Design review of a minibinder against a Bradyrhizobium DUF6894 protein

The target was a DUF6894 domain-containing protein from Bradyrhizobium, or possibly one domain of it.

Target sequence: MALYYFDTRDNDYFVPDDIGVEIATFDQVKLAASQAMADFAKDVLPGSVVRILSIEVRDSSGPVLRVVLRFEIEHQLAH

Its binding site combined a loop running from P16 to G20, strand residues including F6, T8, V15 and V21, and a helix face extending from A32 to D43. Hydrophobic side chains lay among the acidic D17, D18, D39 and D43.

Starting binder sequence: MERLSRDDLRYYVRLILKAAGARDLVVAVAVMPRRLRIYEEPDHYIVKFDVRGNRVLVVLRPEGDRVRADMTVRFADGSVLEASDSFPLRRR

This 92-residue minibinder met the site mainly through its first two helices and several loop residues. Each round tested one substitution on the template, meaning the best design so far. Nothing was tested at the bench, and all structures and effects on binding were predictions from a model.

Round 1 made K18W in the binder's first helix, where the lysine hydrogen-bonded to the backbone of target I19 and G20. The substitution was predicted to impair binding. Tryptophan lost those bonds and only grazed target I19, G20 and V21, suggesting that its large ring found nowhere to settle.

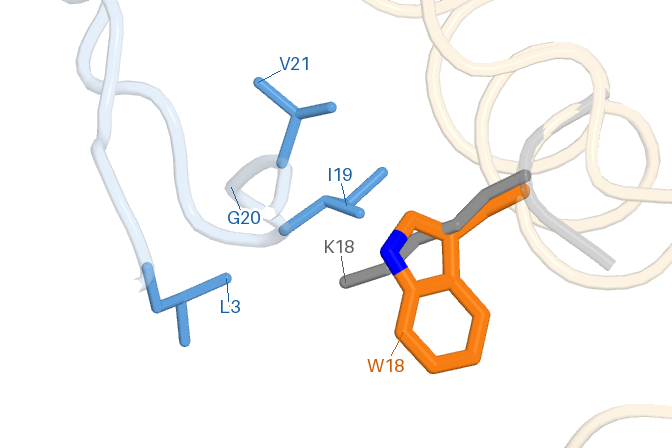
K18W near target I19, G20 and V21, with the old side chain in gray, the new in orange and target residues in blue. In every panel, a dashed line is a polar contact in that particular model; the text goes by what most predictions agree on, which may be fewer bonds.

Round 2 tested V27F in the second helix, at a valine resting against target F6 and V21. The calculation disfavored it. Phenylalanine kept both partners and also reached target A32, so the ring may have been too bulky for the space despite its added contact.

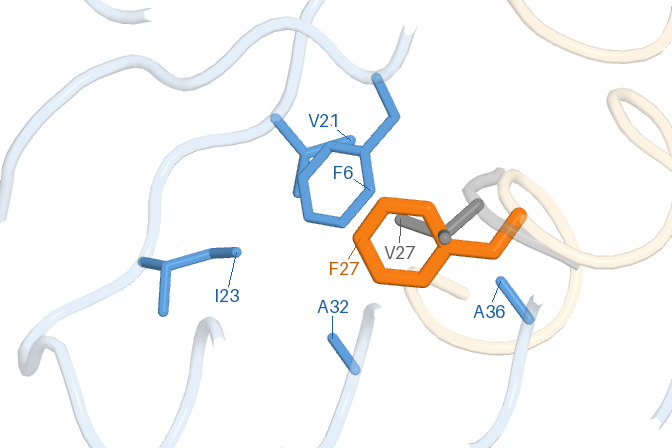
V27F with target F6, V21, I23, A32 and A36.

Round 3 introduced A28Q in the same helix, where alanine had only marginal contact with target D39. The variant was expected to be a weaker binder. Glutamine lay against D39 and hydrogen-bonded to it, but perhaps gained too little to repay the cost of immobilizing a flexible polar side chain.

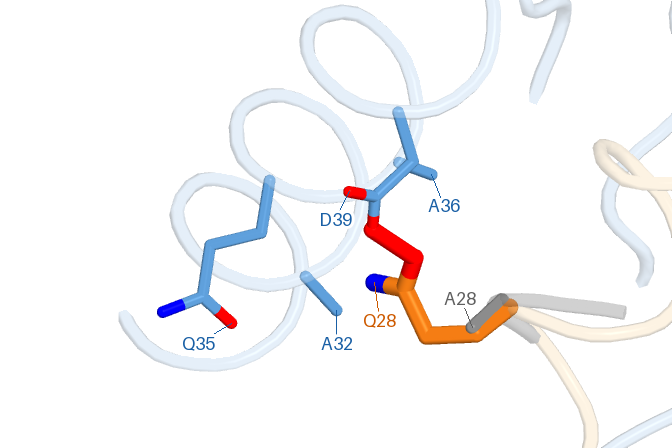
A28Q with target A32, Q35, A36 and D39.

Round 4 made A30Q at a second-helix alanine that brushed target T8. This was predicted to improve binding, and the variant became the template. Glutamine hydrogen-bonded to the backbone of target F6 and V15 and leaned on D17. Binder R14 also gained a salt bridge to target D18, and binder V31 met target T8. The amide probably helped by anchoring the helix to backbone groups beyond alanine's reach.

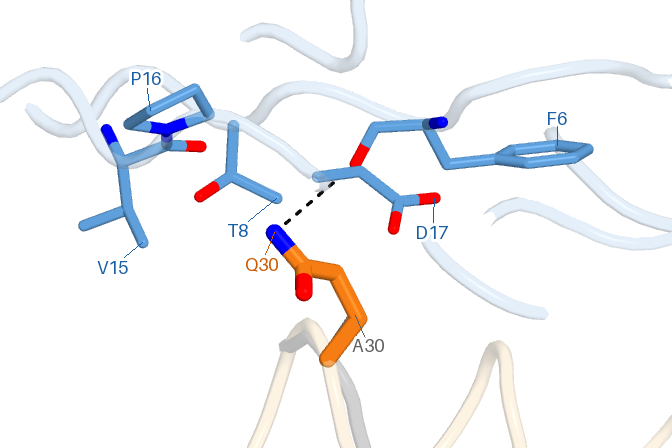
A30Q with target F6, T8, V15 and D17.

Round 5 tested R34M at a loop arginine that touched target V44 and lay near the similarly charged target R51. Predicted binding was essentially unchanged, and the template kept arginine. Methionine only skimmed target D43, so any relief of repulsion may have been offset by lost packing.

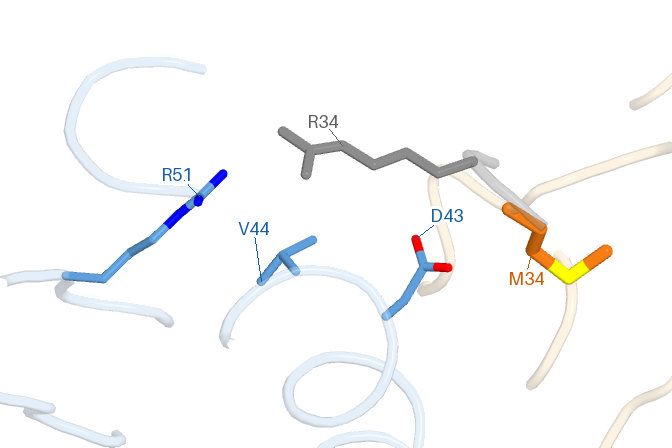
R34M with target D43, V44 and R51.

Round 6 tried V27Y at the valine contacting target F6 and V21. It was predicted to destabilize the complex. Like phenylalanine, tyrosine kept those contacts and added target A32, which pointed to the shared ring, more than the hydroxyl, as the difficulty.

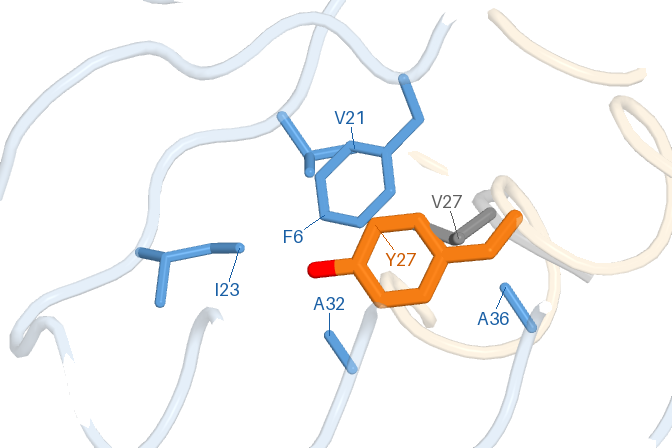
V27Y with target F6, V21, I23, A32 and A36.

Round 7 made R14L in the first helix, where arginine formed salt bridges with target D17 and D18 and rested on I19. A weaker binder was expected. Leucine retained only the I19 contact, while binder Q30 lost its backbone hydrogen bonds and binder Y11 lost touch with target D18. The arginine seemed both to complement the acidic loop and to steady neighboring interactions.

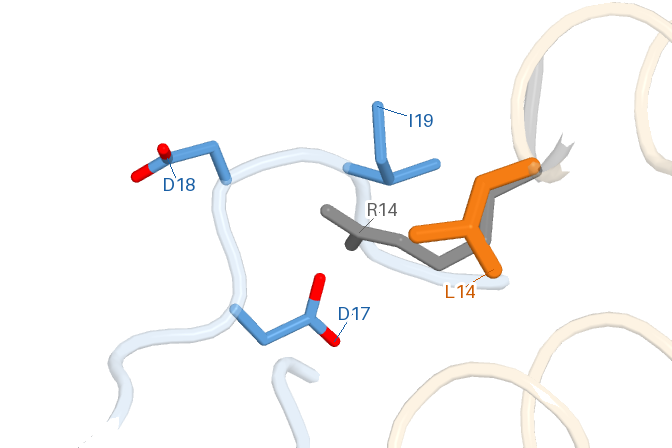
R14L with target D17, D18 and I19.

Round 8 introduced K18Y, replacing the lysine that lay against target I19 and bonded to the backbone of I19 and G20. The substitution was disfavored by the calculation. Tyrosine made only glancing contacts with target L3 and I19 through E22, apparently adding bulk without a snug fit.

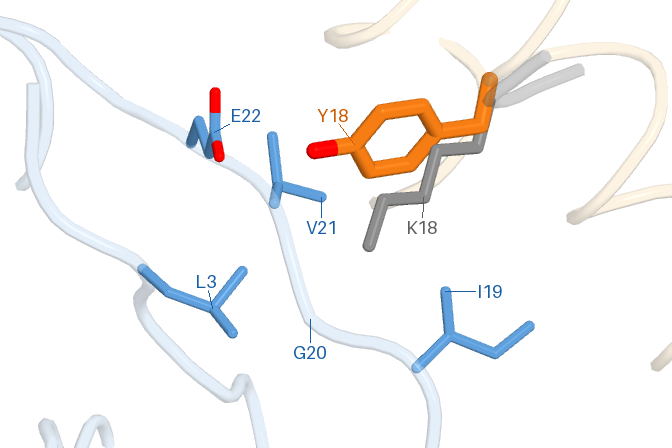
K18Y with target L3, I19, G20, V21 and E22.

Round 9 tested K18N at the same lysine, with its bonds to target I19 and G20. The calculation favored this variant, and it became the template. Asparagine also lost the bonds and scarcely met target I19, G20 and V21, so the contacts did not explain the gain. A small polar residue may simply have been easier to accommodate than lysine or an aromatic ring.

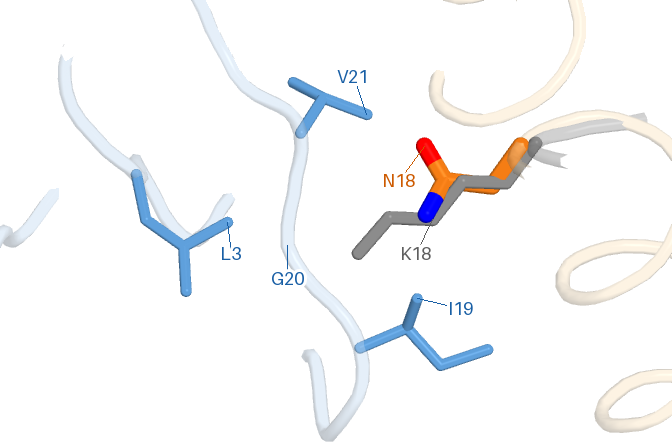
K18N with target L3, I19, G20 and V21.

Round 10 made V27I, again at the valine against target F6 and V21. It was predicted to stabilize the complex and joined A30Q and K18N in the template. Isoleucine had the same partners, and the gain came despite the loss of a salt bridge between binder R34 and target D43. Its extra carbon plausibly filled the hydrophobic space more closely without crowding it.

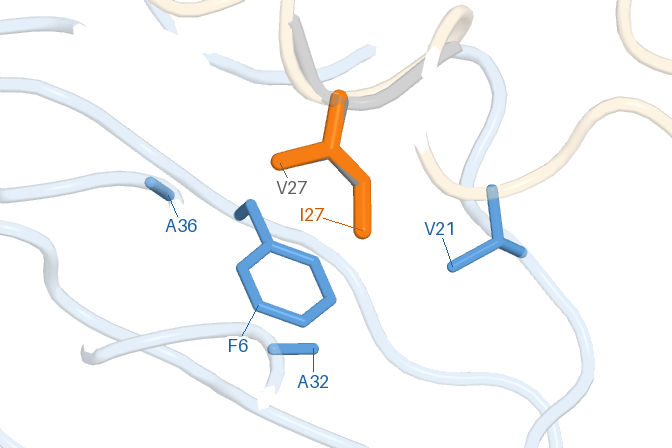
V27I with target F6, V21, A32 and A36.

Round 11 tried Q30K at the glutamine that bonded to the backbone of target F6 and V15 and touched D17. The calculation had no clear preference, so glutamine stayed. Lysine kept the V15 and D17 interactions and bonded to target T8 in place of F6, suggesting that either long hydrogen-bond donor could serve.

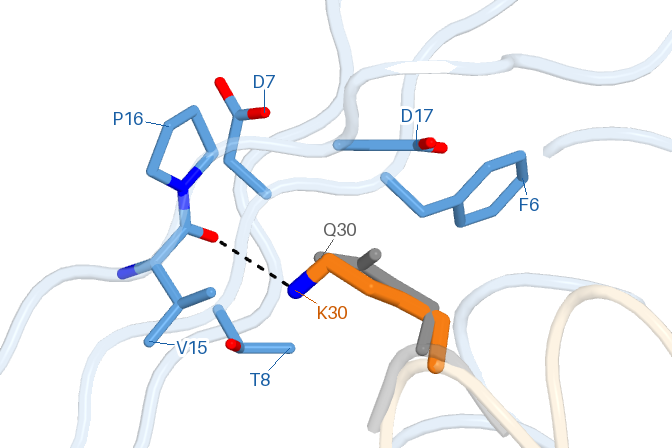
Q30K with target F6, T8, V15 and D17.

Round 12 introduced I27F where isoleucine nestled against target F6 and V21. The variant was expected to be a far weaker binder. The ring again reached target A32, while binder V26 lost contact with target V21 and binder R52 with target Q35. It probably displaced its neighbors while also forfeiting the closer fit of isoleucine.

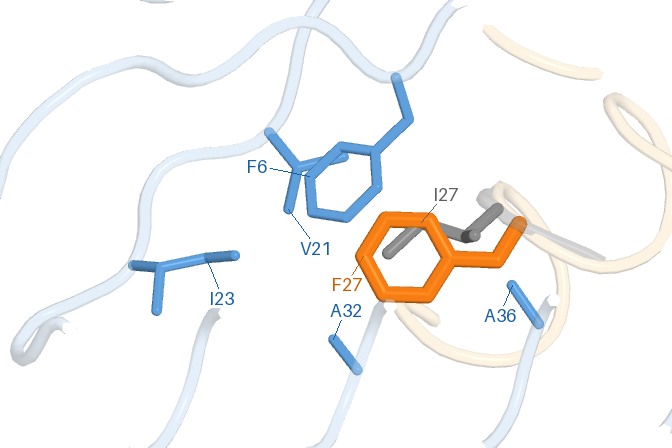
I27F with target F6, V21, I23, A32 and A36.

Round 13 made R90K at a loop arginine that formed a salt bridge with target D18. Predicted binding held level, and the substitution was not adopted. Lysine formed the same bridge, so either positive side chain appeared adequate.

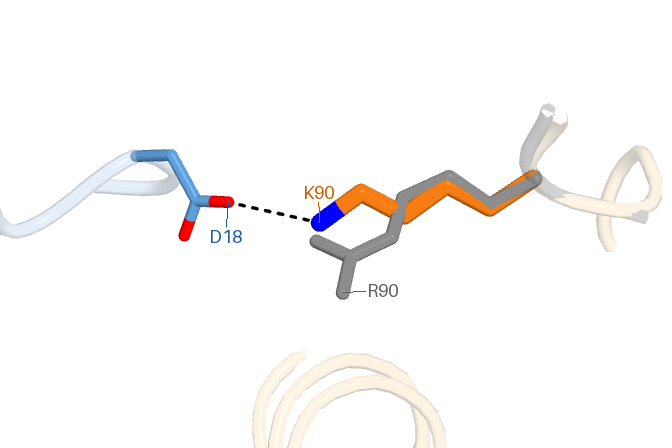
R90K with target D18.

Round 14 tested R23N in the second helix, where arginine touched target V21 and hydrogen-bonded to the backbone of E22. The complex was predicted to be about as stable, and the template stood. Asparagine reproduced both interactions, which apparently required neither length nor charge.

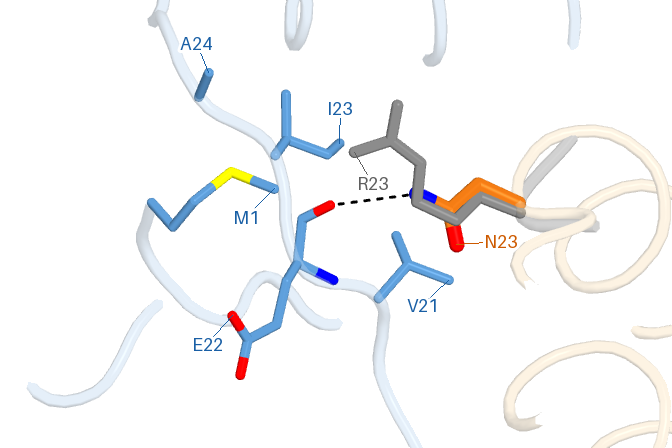
R23N with target M1, V21, E22 and I23.

Round 15 tried L15A at a first-helix leucine lying against target I19. The calculation was indifferent, and leucine was retained. Alanine hardly reached I19, but binder N18 now packed against that residue and may have compensated.

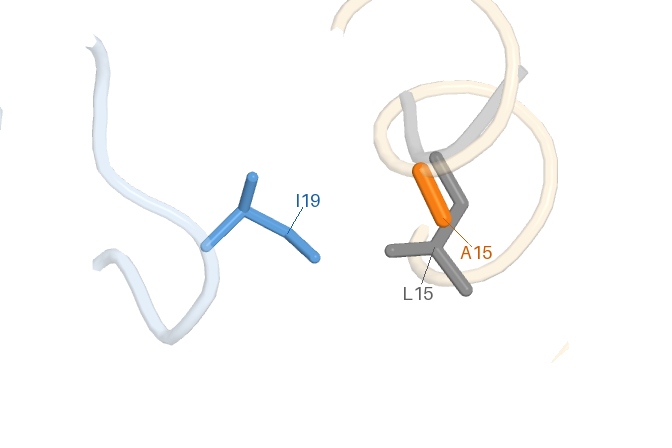
L15A with target I19.

Round 16 introduced V51Y in the binder's second strand, where valine just grazed target D39. The variant was expected to bind about equally well and was not carried forward. Tyrosine packed against D39 and hydrogen-bonded to it, but binder R52 lost contact with target Q35, possibly cancelling any benefit.

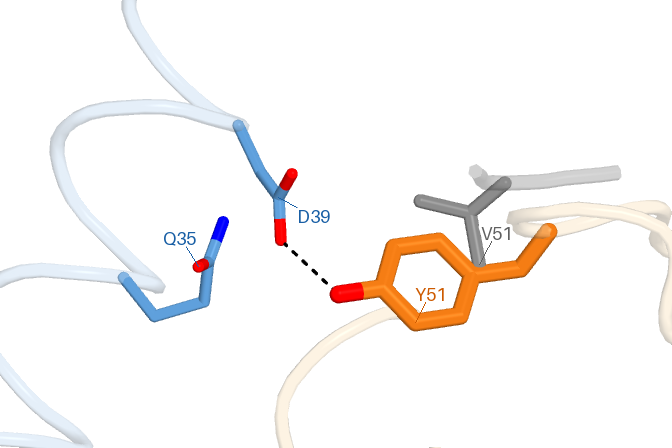
V51Y with target Q35 and D39.

Round 17 made R34D at the loop arginine close to target R51. No real change in binding was predicted, and arginine remained. Aspartate made no lasting contact with the target. Together with the methionine result, this suggested that the neighboring positive charges cost little.

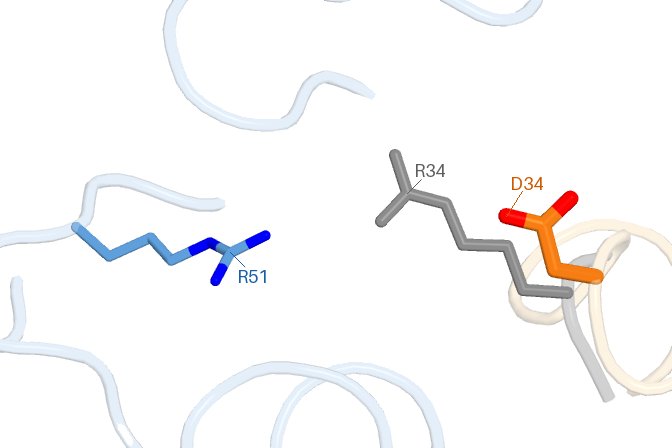
R34D with target R51.

Round 18 tested L15F at the leucine touching target I19. It was neither favored nor disfavored by the calculation, leaving the template unchanged. Phenylalanine kept the contact, and binder N18 also met I19. With alanine tolerated too, side-chain size seemed to matter little here.

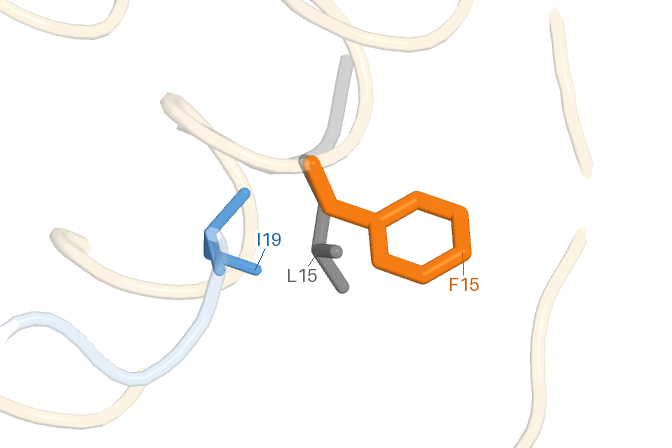
L15F with target I19.

The best design overall carried K18N, V27I and A30Q. It was expected to be a far stronger binder than the starting design, and its interface was predicted with confidence.

Final binder sequence: MERLSRDDLRYYVRLILNAAGARDLVIAVQVMPRRLRIYEEPDHYIVKFDVRGNRVLVVLRPEGDRVRADMTVRFADGSVLEASDSFPLRRR

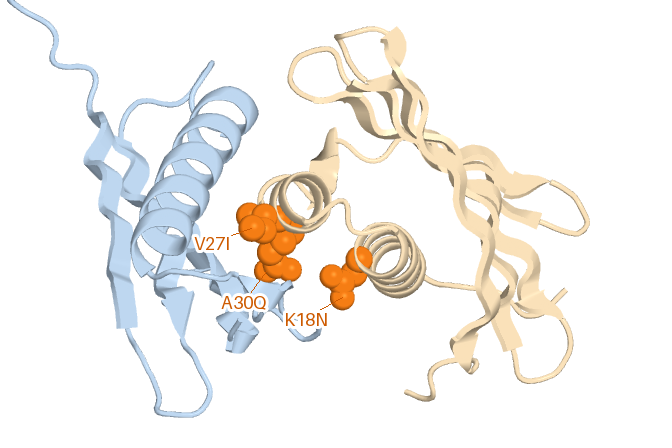
The final complex, with the target in pale blue, the binder in pale orange and the side chains of K18N, V27I and A30Q as orange spheres.

The predictions favored an aliphatic center flanked by polar anchors. Binder position 27 did best with isoleucine against target F6 and V21, while position 30 called for a long donor, glutamine or lysine, able to reach the target backbone. Arginine was preferred to leucine at binder position 14, facing target D17 and D18, and the small polar asparagine did best at position 18. Binder Y11, V26, V31 and M32 supplied further packing, and R35, R52 and R90 paired with target D43, D39 and D18 respectively, although of these only R90 was varied, and it accepted lysine.

Binder positions 15, 23, 34 and 51 tolerated the substitutions tried, and new hydrogen bonds to target D39 brought no predicted gain. The calculations argued against glutamine at binder position 28, against giving up the salt bridges at position 14, and most consistently against aromatic rings at positions 18 and 27.